A binder for this site on the DUF3562 domain-containing protein from Nocardioides had to cover a mostly helical surface of mixed chemistry. Exposed hydrophobic side chains, which favor burial, lay among acidic and basic ones, which are costly to strip of water unless a polar partner replaces it. Every structure and effect reported here comes from computational prediction, not from measurement.

Target sequence: MDSMATPEATTLEETAVAQVSARLRTRFPDTTPETIDWVVRGALHEFDGHRIRDFVPILVERDAIDLLRGSPTSLTG

Starting nanobody sequence: QVQLQESGGGLVQAGGSLRLSCAASGSISSIRMTGWYRQAPGKQRELLASIFRSGYTLYADSVKDRFTISRDNAKNTVYLQINSLKPEDTAVYYCNSYARSGGSGLPHYWGQGTQVTVSS

Residues are numbered sequentially along each chain, without an antibody numbering scheme. In the starting model, the binder's CDR2 lay along the target's W38, G42, H45 and E46, while CDR3 met D63, D66 and L67. Each candidate was built on the current lead, initially this design, and compared with it.

The first candidate combined F52L, S54G and Y59I in CDR2. The binder's F52 had rested on the target's G42 and E46, while S54 grazed H45 and E46, and Y59 grazed W38. Predicted affinity fell, and the complex could not be modelled reliably. Glycine leaves a flat patch on a helix, which leucine may have covered less well than a ring.

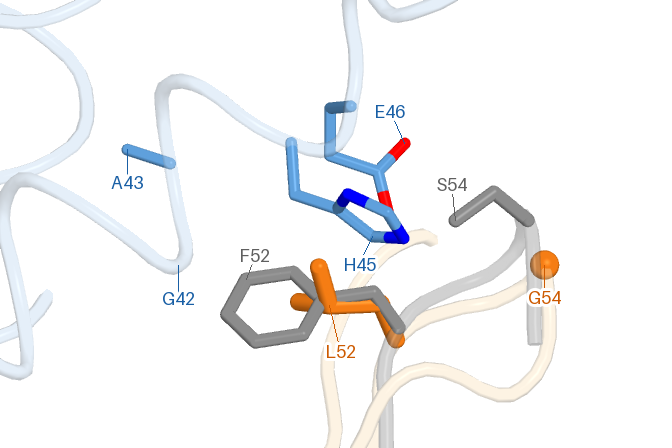
F52L and S54G near target G42, H45 and E46, with old side chains in gray, new ones in orange and target residues in blue. Throughout, dashed lines are the polar contacts of just the one model drawn; the description keeps to bonds found in a majority of the models.

T34D, F52H and H108S came next. Besides F52, these replaced T34 in CDR1, which had no consistent target contact, and H108 in CDR3, which hydrogen-bonded to the target's D66 backbone and lay against D66, L67 and G70. The modelled interface deteriorated, leaving no dependable pose. Smaller, more polar side chains at 52 and 108 could have weakened both ends of the interface.

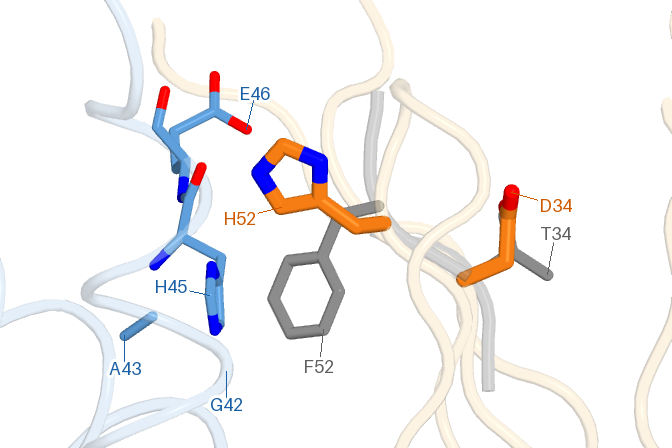
F52H and T34D, with target G42, A43, H45 and E46.

Another CDR2 candidate carried F52S, R53K and Y56P. Alongside F52, the binder's R53 had made a backbone hydrogen bond with the target's E46, and Y56 had covered G42 and H45. The set was predicted to impair binding, and the nanobody's placement became uncertain. Two aromatic rings were gone, and proline may also have distorted the loop.

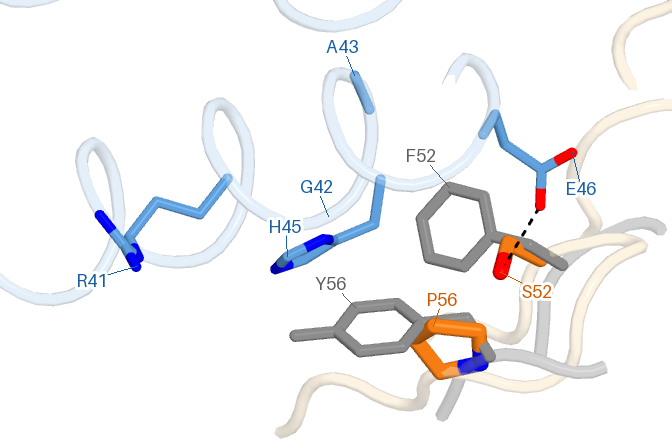
F52S and Y56P beside target R41, G42, H45 and E46.

R53H and S54T, both near the target's E46, were paired with Y98R in CDR3. Y98 had hydrogen-bonded to D63 and packed against D63, D66 and L67. Predicted affinity was essentially unchanged, and the lead was retained. In a shifted pose, the binder's R98 formed a salt bridge with D66, H53 leaned on E46, and T54 brushed H45. The binder's H108 lost its bond to the D66 backbone, so gains and losses may have cancelled.

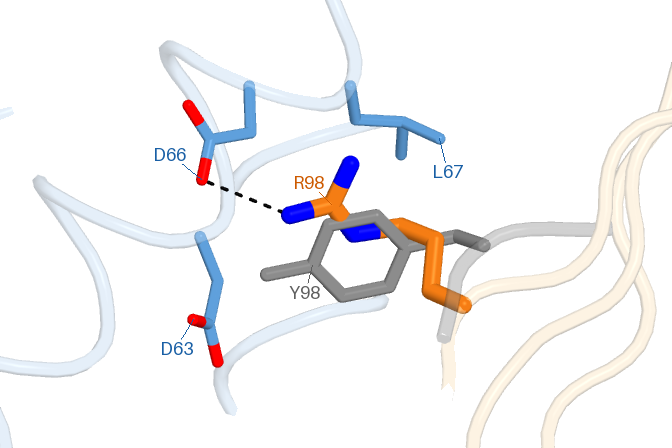
Y98R among target D63, D66 and L67.

M33G, S50G and R53I were then applied together. The binder's M33 in CDR1 had touched the target's L67, S50 had no regular partner, and R53 made its backbone bond with E46. This combination was expected to hurt, and it gave no trustworthy pose. The glycines may have uncovered L67 and loosened the strands supporting the loops.

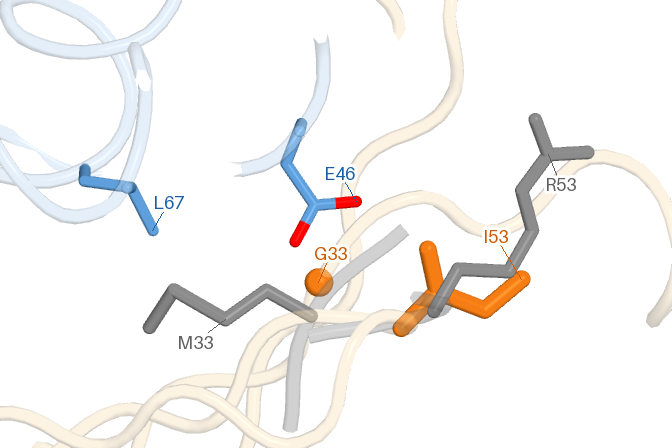
M33G and R53I, with target E46 and L67.

L58Q altered a CDR2 residue that had packed against the target's W38 and G42. The modelled interface improved, and this candidate became the current lead. Q58 still lay against W38 but added hydrogen bonds to its backbone and to R41. Elsewhere in the binder, S50 gained packing and a hydrogen bond with W38, and S54 a hydrogen bond with E46. Glutamine probably suited this edge because its methylenes could touch the indole while its amide reached polar groups that leucine could not engage.

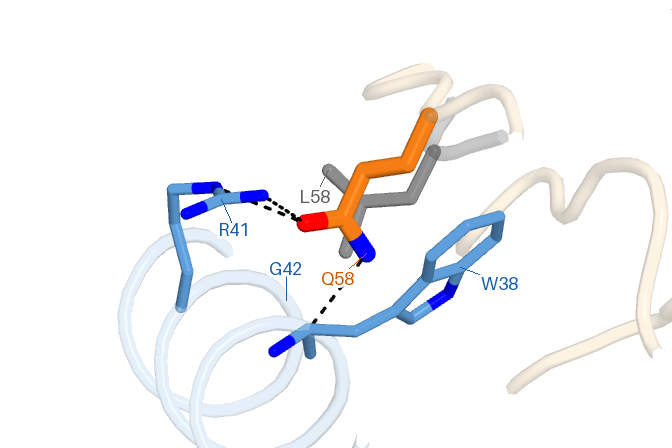
L58Q next to target W38, R41 and G42.

F52Y, Y56E and H108K were tested on that background. F52 still covered the target's G42 and E46, Y56 spanned R41, G42 and H45, and H108 bonded to the D66 backbone while touching L67 and G70. Predicted affinity fell sharply, with no credible pose. Glutamate near the acidic E46 was one possible liability, as were a buried hydroxyl at 52 and the lost ring at 108.

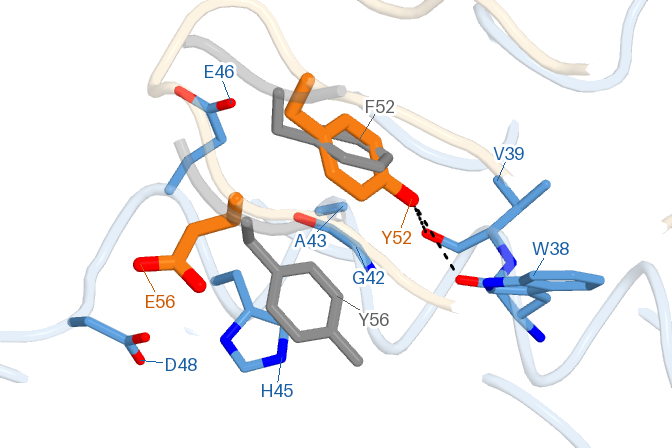
F52Y and Y56E along the target stretch from W38 to D48, including G42, H45 and E46.

The next candidate contained M33Q, S54T and Y56F. These replaced the binder's methionine on the target's L67, its serine hydrogen-bonded to E46, and its tyrosine over R41, G42 and H45. The substitutions were predicted to impair binding, and no reliable arrangement emerged. Although each was modest, together they may have made the L67 contact too polar and disturbed CDR2.

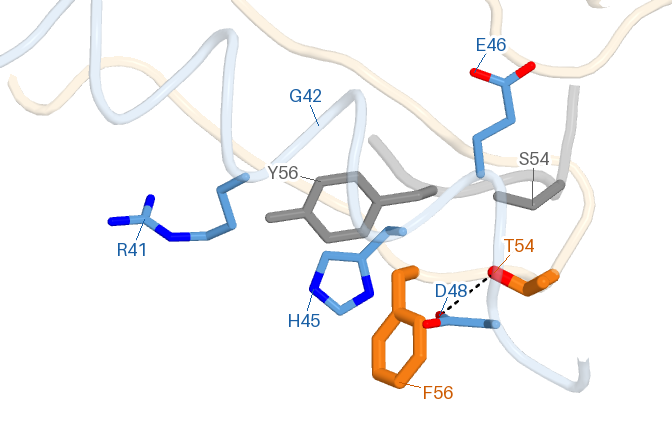
Y56F and S54T facing target R41, G42, H45 and E46.

R53S and S101R accompanied the reversion Q58L. The binder's R53 now only skimmed the target's E46, and S101 in CDR3 had no stable contact, whereas Q58 bonded to W38 and R41. The modelled interface deteriorated markedly, and the pose was left undetermined. Losing the amide probably contributed, but the starting design had docked with leucine there, which implicated the other substitutions too.

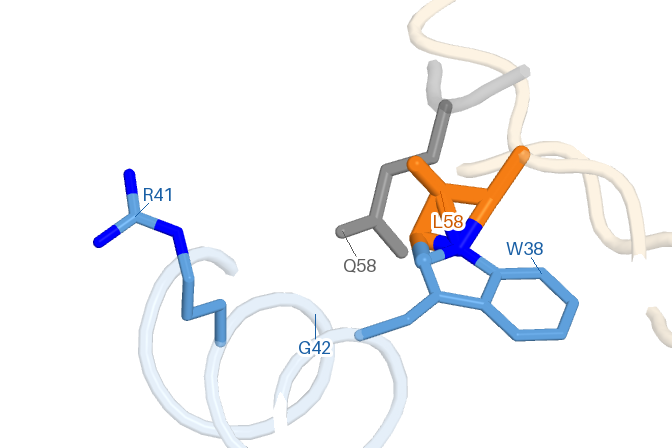
Q58L beside target W38, R41 and G42.

F52W, R53H and Y98K followed. F52 had lain on the target's G42 and E46, R53 at the fringe of E46, and Y98 against D66 and L67. Predicted affinity rose, and all three were carried forward. The binder's W52 extended its packing to A43 and L67, K98 kept tyrosine's contacts while bonding to the D66 backbone, and H53 remained marginal. Q58 exchanged its R41 bond for another with W38, and framework R45 left the target's P72. The indole plausibly bridged the two helical segments, and lysine suited the acidic surroundings, but neither was tested alone.

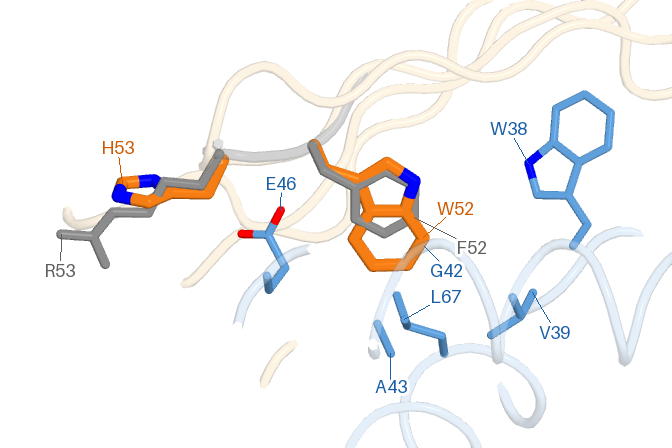
F52W and R53H, with target G42, A43, E46 and L67.

H53S changed only the binder histidine that brushed the target's E46. The substitution was expected to hurt and was not kept. S53 did gain a hydrogen bond with E46, but the binder's K98 and H108 lost theirs to the backbones of D66 and L67. A local gain thus appeared to be outweighed across the interface, although the contacts did not reveal how the effect spread.

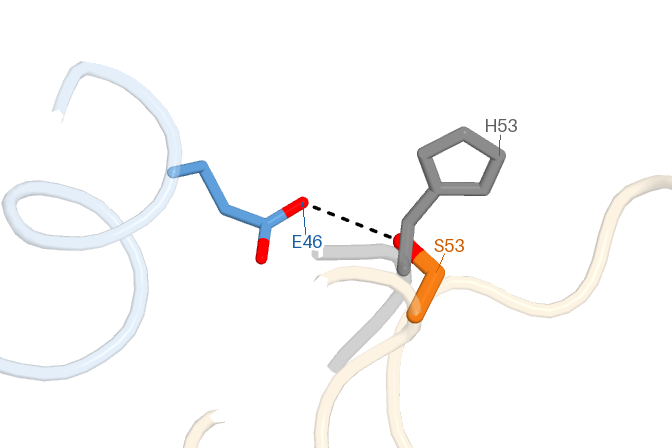
H53S near target E46.

Q58W replaced the binder glutamine that both packed against and hydrogen-bonded to the target's W38. It was predicted to impair binding severely, and no convincing pose was found. Tryptophan probably crowded a space that had accepted leucine and glutamine, and it could not reproduce the amide's bonding.

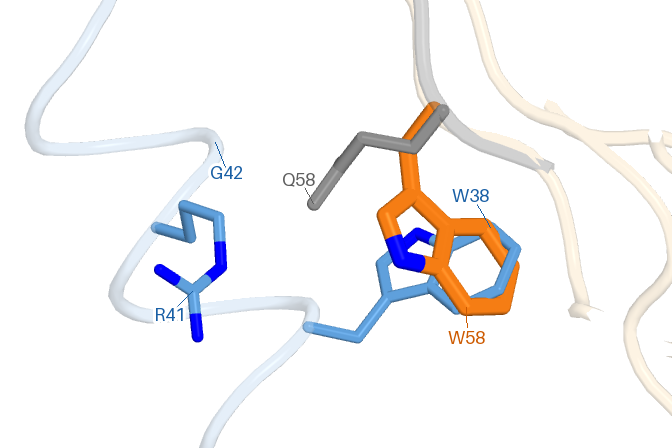
Q58W laid onto the earlier design's pose, with target W38, R41 and G42.

W52L, S54N and Y59W formed another CDR2 set. W52 had reached the target's G42, A43, E46 and L67, S54 had bonded to E46, and Y59 had lightly touched W38. Predicted affinity fell steeply. The pose shifted, with L52 on H45 and E46, N54 only skimming H45 and D48, and W59 still marginal. The binder's S50 lost W38, and its R32 lost a salt bridge with D63. New contacts, including a salt bridge from K98 to D63, apparently could not make up for displacing CDR2.

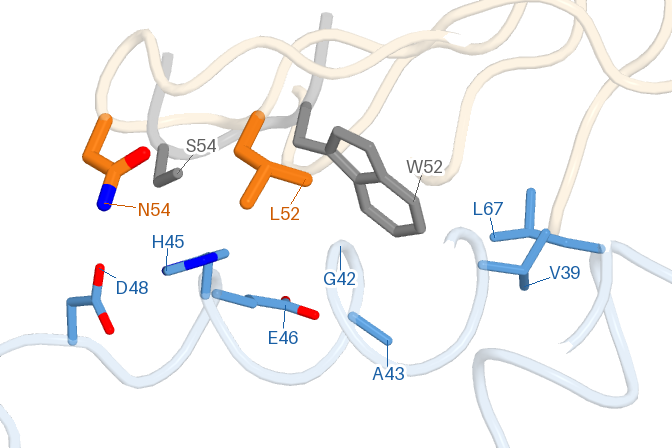
W52L and S54N amid target G42, A43, H45, E46, D48 and L67.

S54I, Q58G and K98L replaced binder residues that hydrogen-bonded to the target's E46, W38 and D66, respectively. The modelled interface deteriorated greatly, and the nanobody had no well-defined position. None of the new side chains could form a hydrogen bond, so polar anchoring was probably weakened across the site.

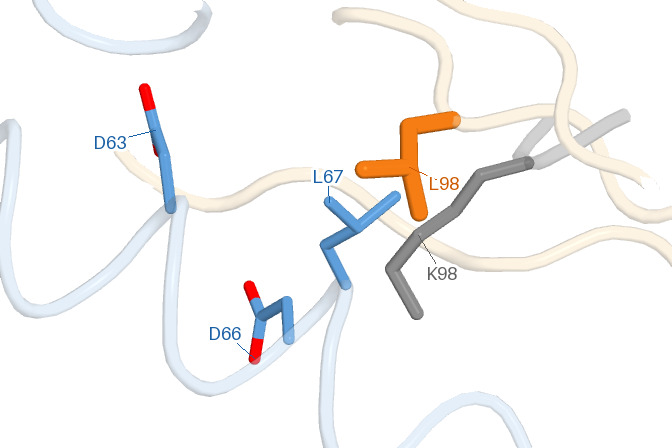
K98L near target D63, D66 and L67.

R32Y, Y56H and L106E spanned all three CDRs. R32 had formed a salt bridge with the target's D63, Y56 had covered R41, G42 and H45, and L106 had no lasting contact. The combination was expected to help and became the current lead. Y32 bonded to the D63 backbone and packed on L67, H56 touched only H45, and E106 found no steady partner. The binder's R100 took up the salt bridge with D63, despite nearing the like-charged R62, and H108 packed on L67 instead of G70. Fuller burial of L67 with D63 still paired was a plausible explanation, though no substitution was isolated.

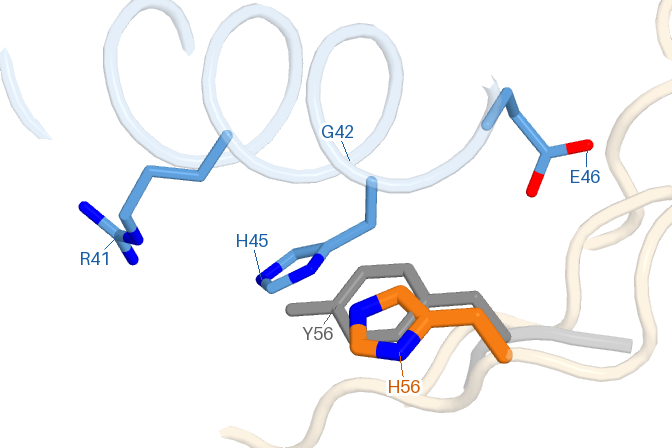
Y56H alongside target R41, G42, H45 and E46.

W52H, S54T and A99P altered the binder's tryptophan between the target's G42 and L67, its serine bonded to E46, and a CDR3 alanine that grazed D66. Predicted affinity fell substantially, and no pose could be assigned with confidence. Histidine was probably too small to span the tryptophan's site, and proline may have strained CDR3.

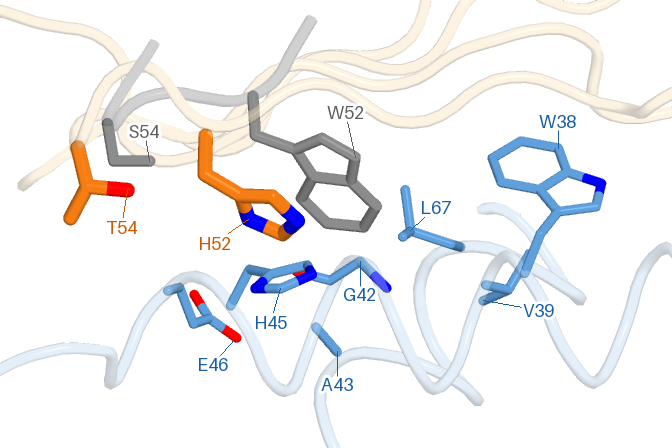
W52H and S54T, with target G42, A43, H45, E46 and L67.

The best design overall carried R32Y, F52W, R53H, Y56H, L58Q, Y98K and L106E. Its modelled interface was far better than the starting one, although predicted with only moderate confidence.

Final nanobody sequence: QVQLQESGGGLVQAGGSLRLSCAASGSISSIYMTGWYRQAPGKQRELLASIWHSGHTQYADSVKDRFTISRDNAKNTVYLQINSLKPEDTAVYYCNSKARSGGSGEPHYWGQGTQVTVSS

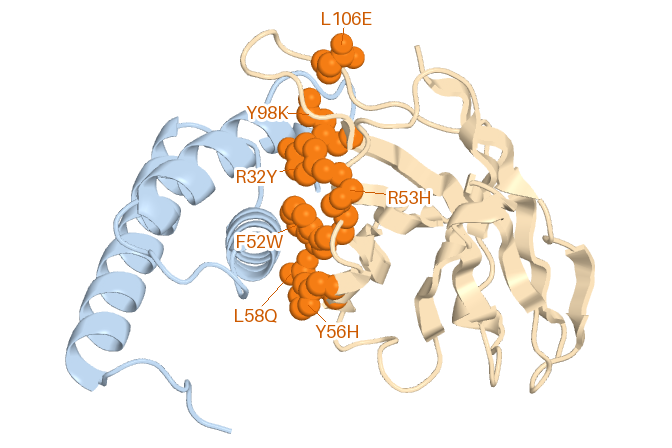
The final complex, with the target in pale blue, the binder in pale orange and side chains differing from the start as orange spheres.

Overall, the predictions favored packing against the target's hydrophobic patches, combined with hydrogen bonds at their edges. At the target's W38, the clearest preference was glutamine at binder position 58, supported by L47, S50 and A60. The flat G42 and A43 patch was best served by tryptophan at 52, which also reached L67, where the binder's Y32, M33 and H108 converged. The target's E46 was paired with a small hydroxyl side chain at 54, and H45 with a ring at 56. The acidic D63 and D66 suited long, basic side chains, with R100 and K98 forming the respective salt bridges.

The predictions argued against tryptophan at 58 and against serine in place of histidine at 53, despite its added hydrogen bond. Less certainly, because they came in combinations, they disfavored shrinking residue 52, placing glutamate at 56, introducing proline or glycine in or beside the binding loops, and removing the polar side chains at 54, 58 and 98.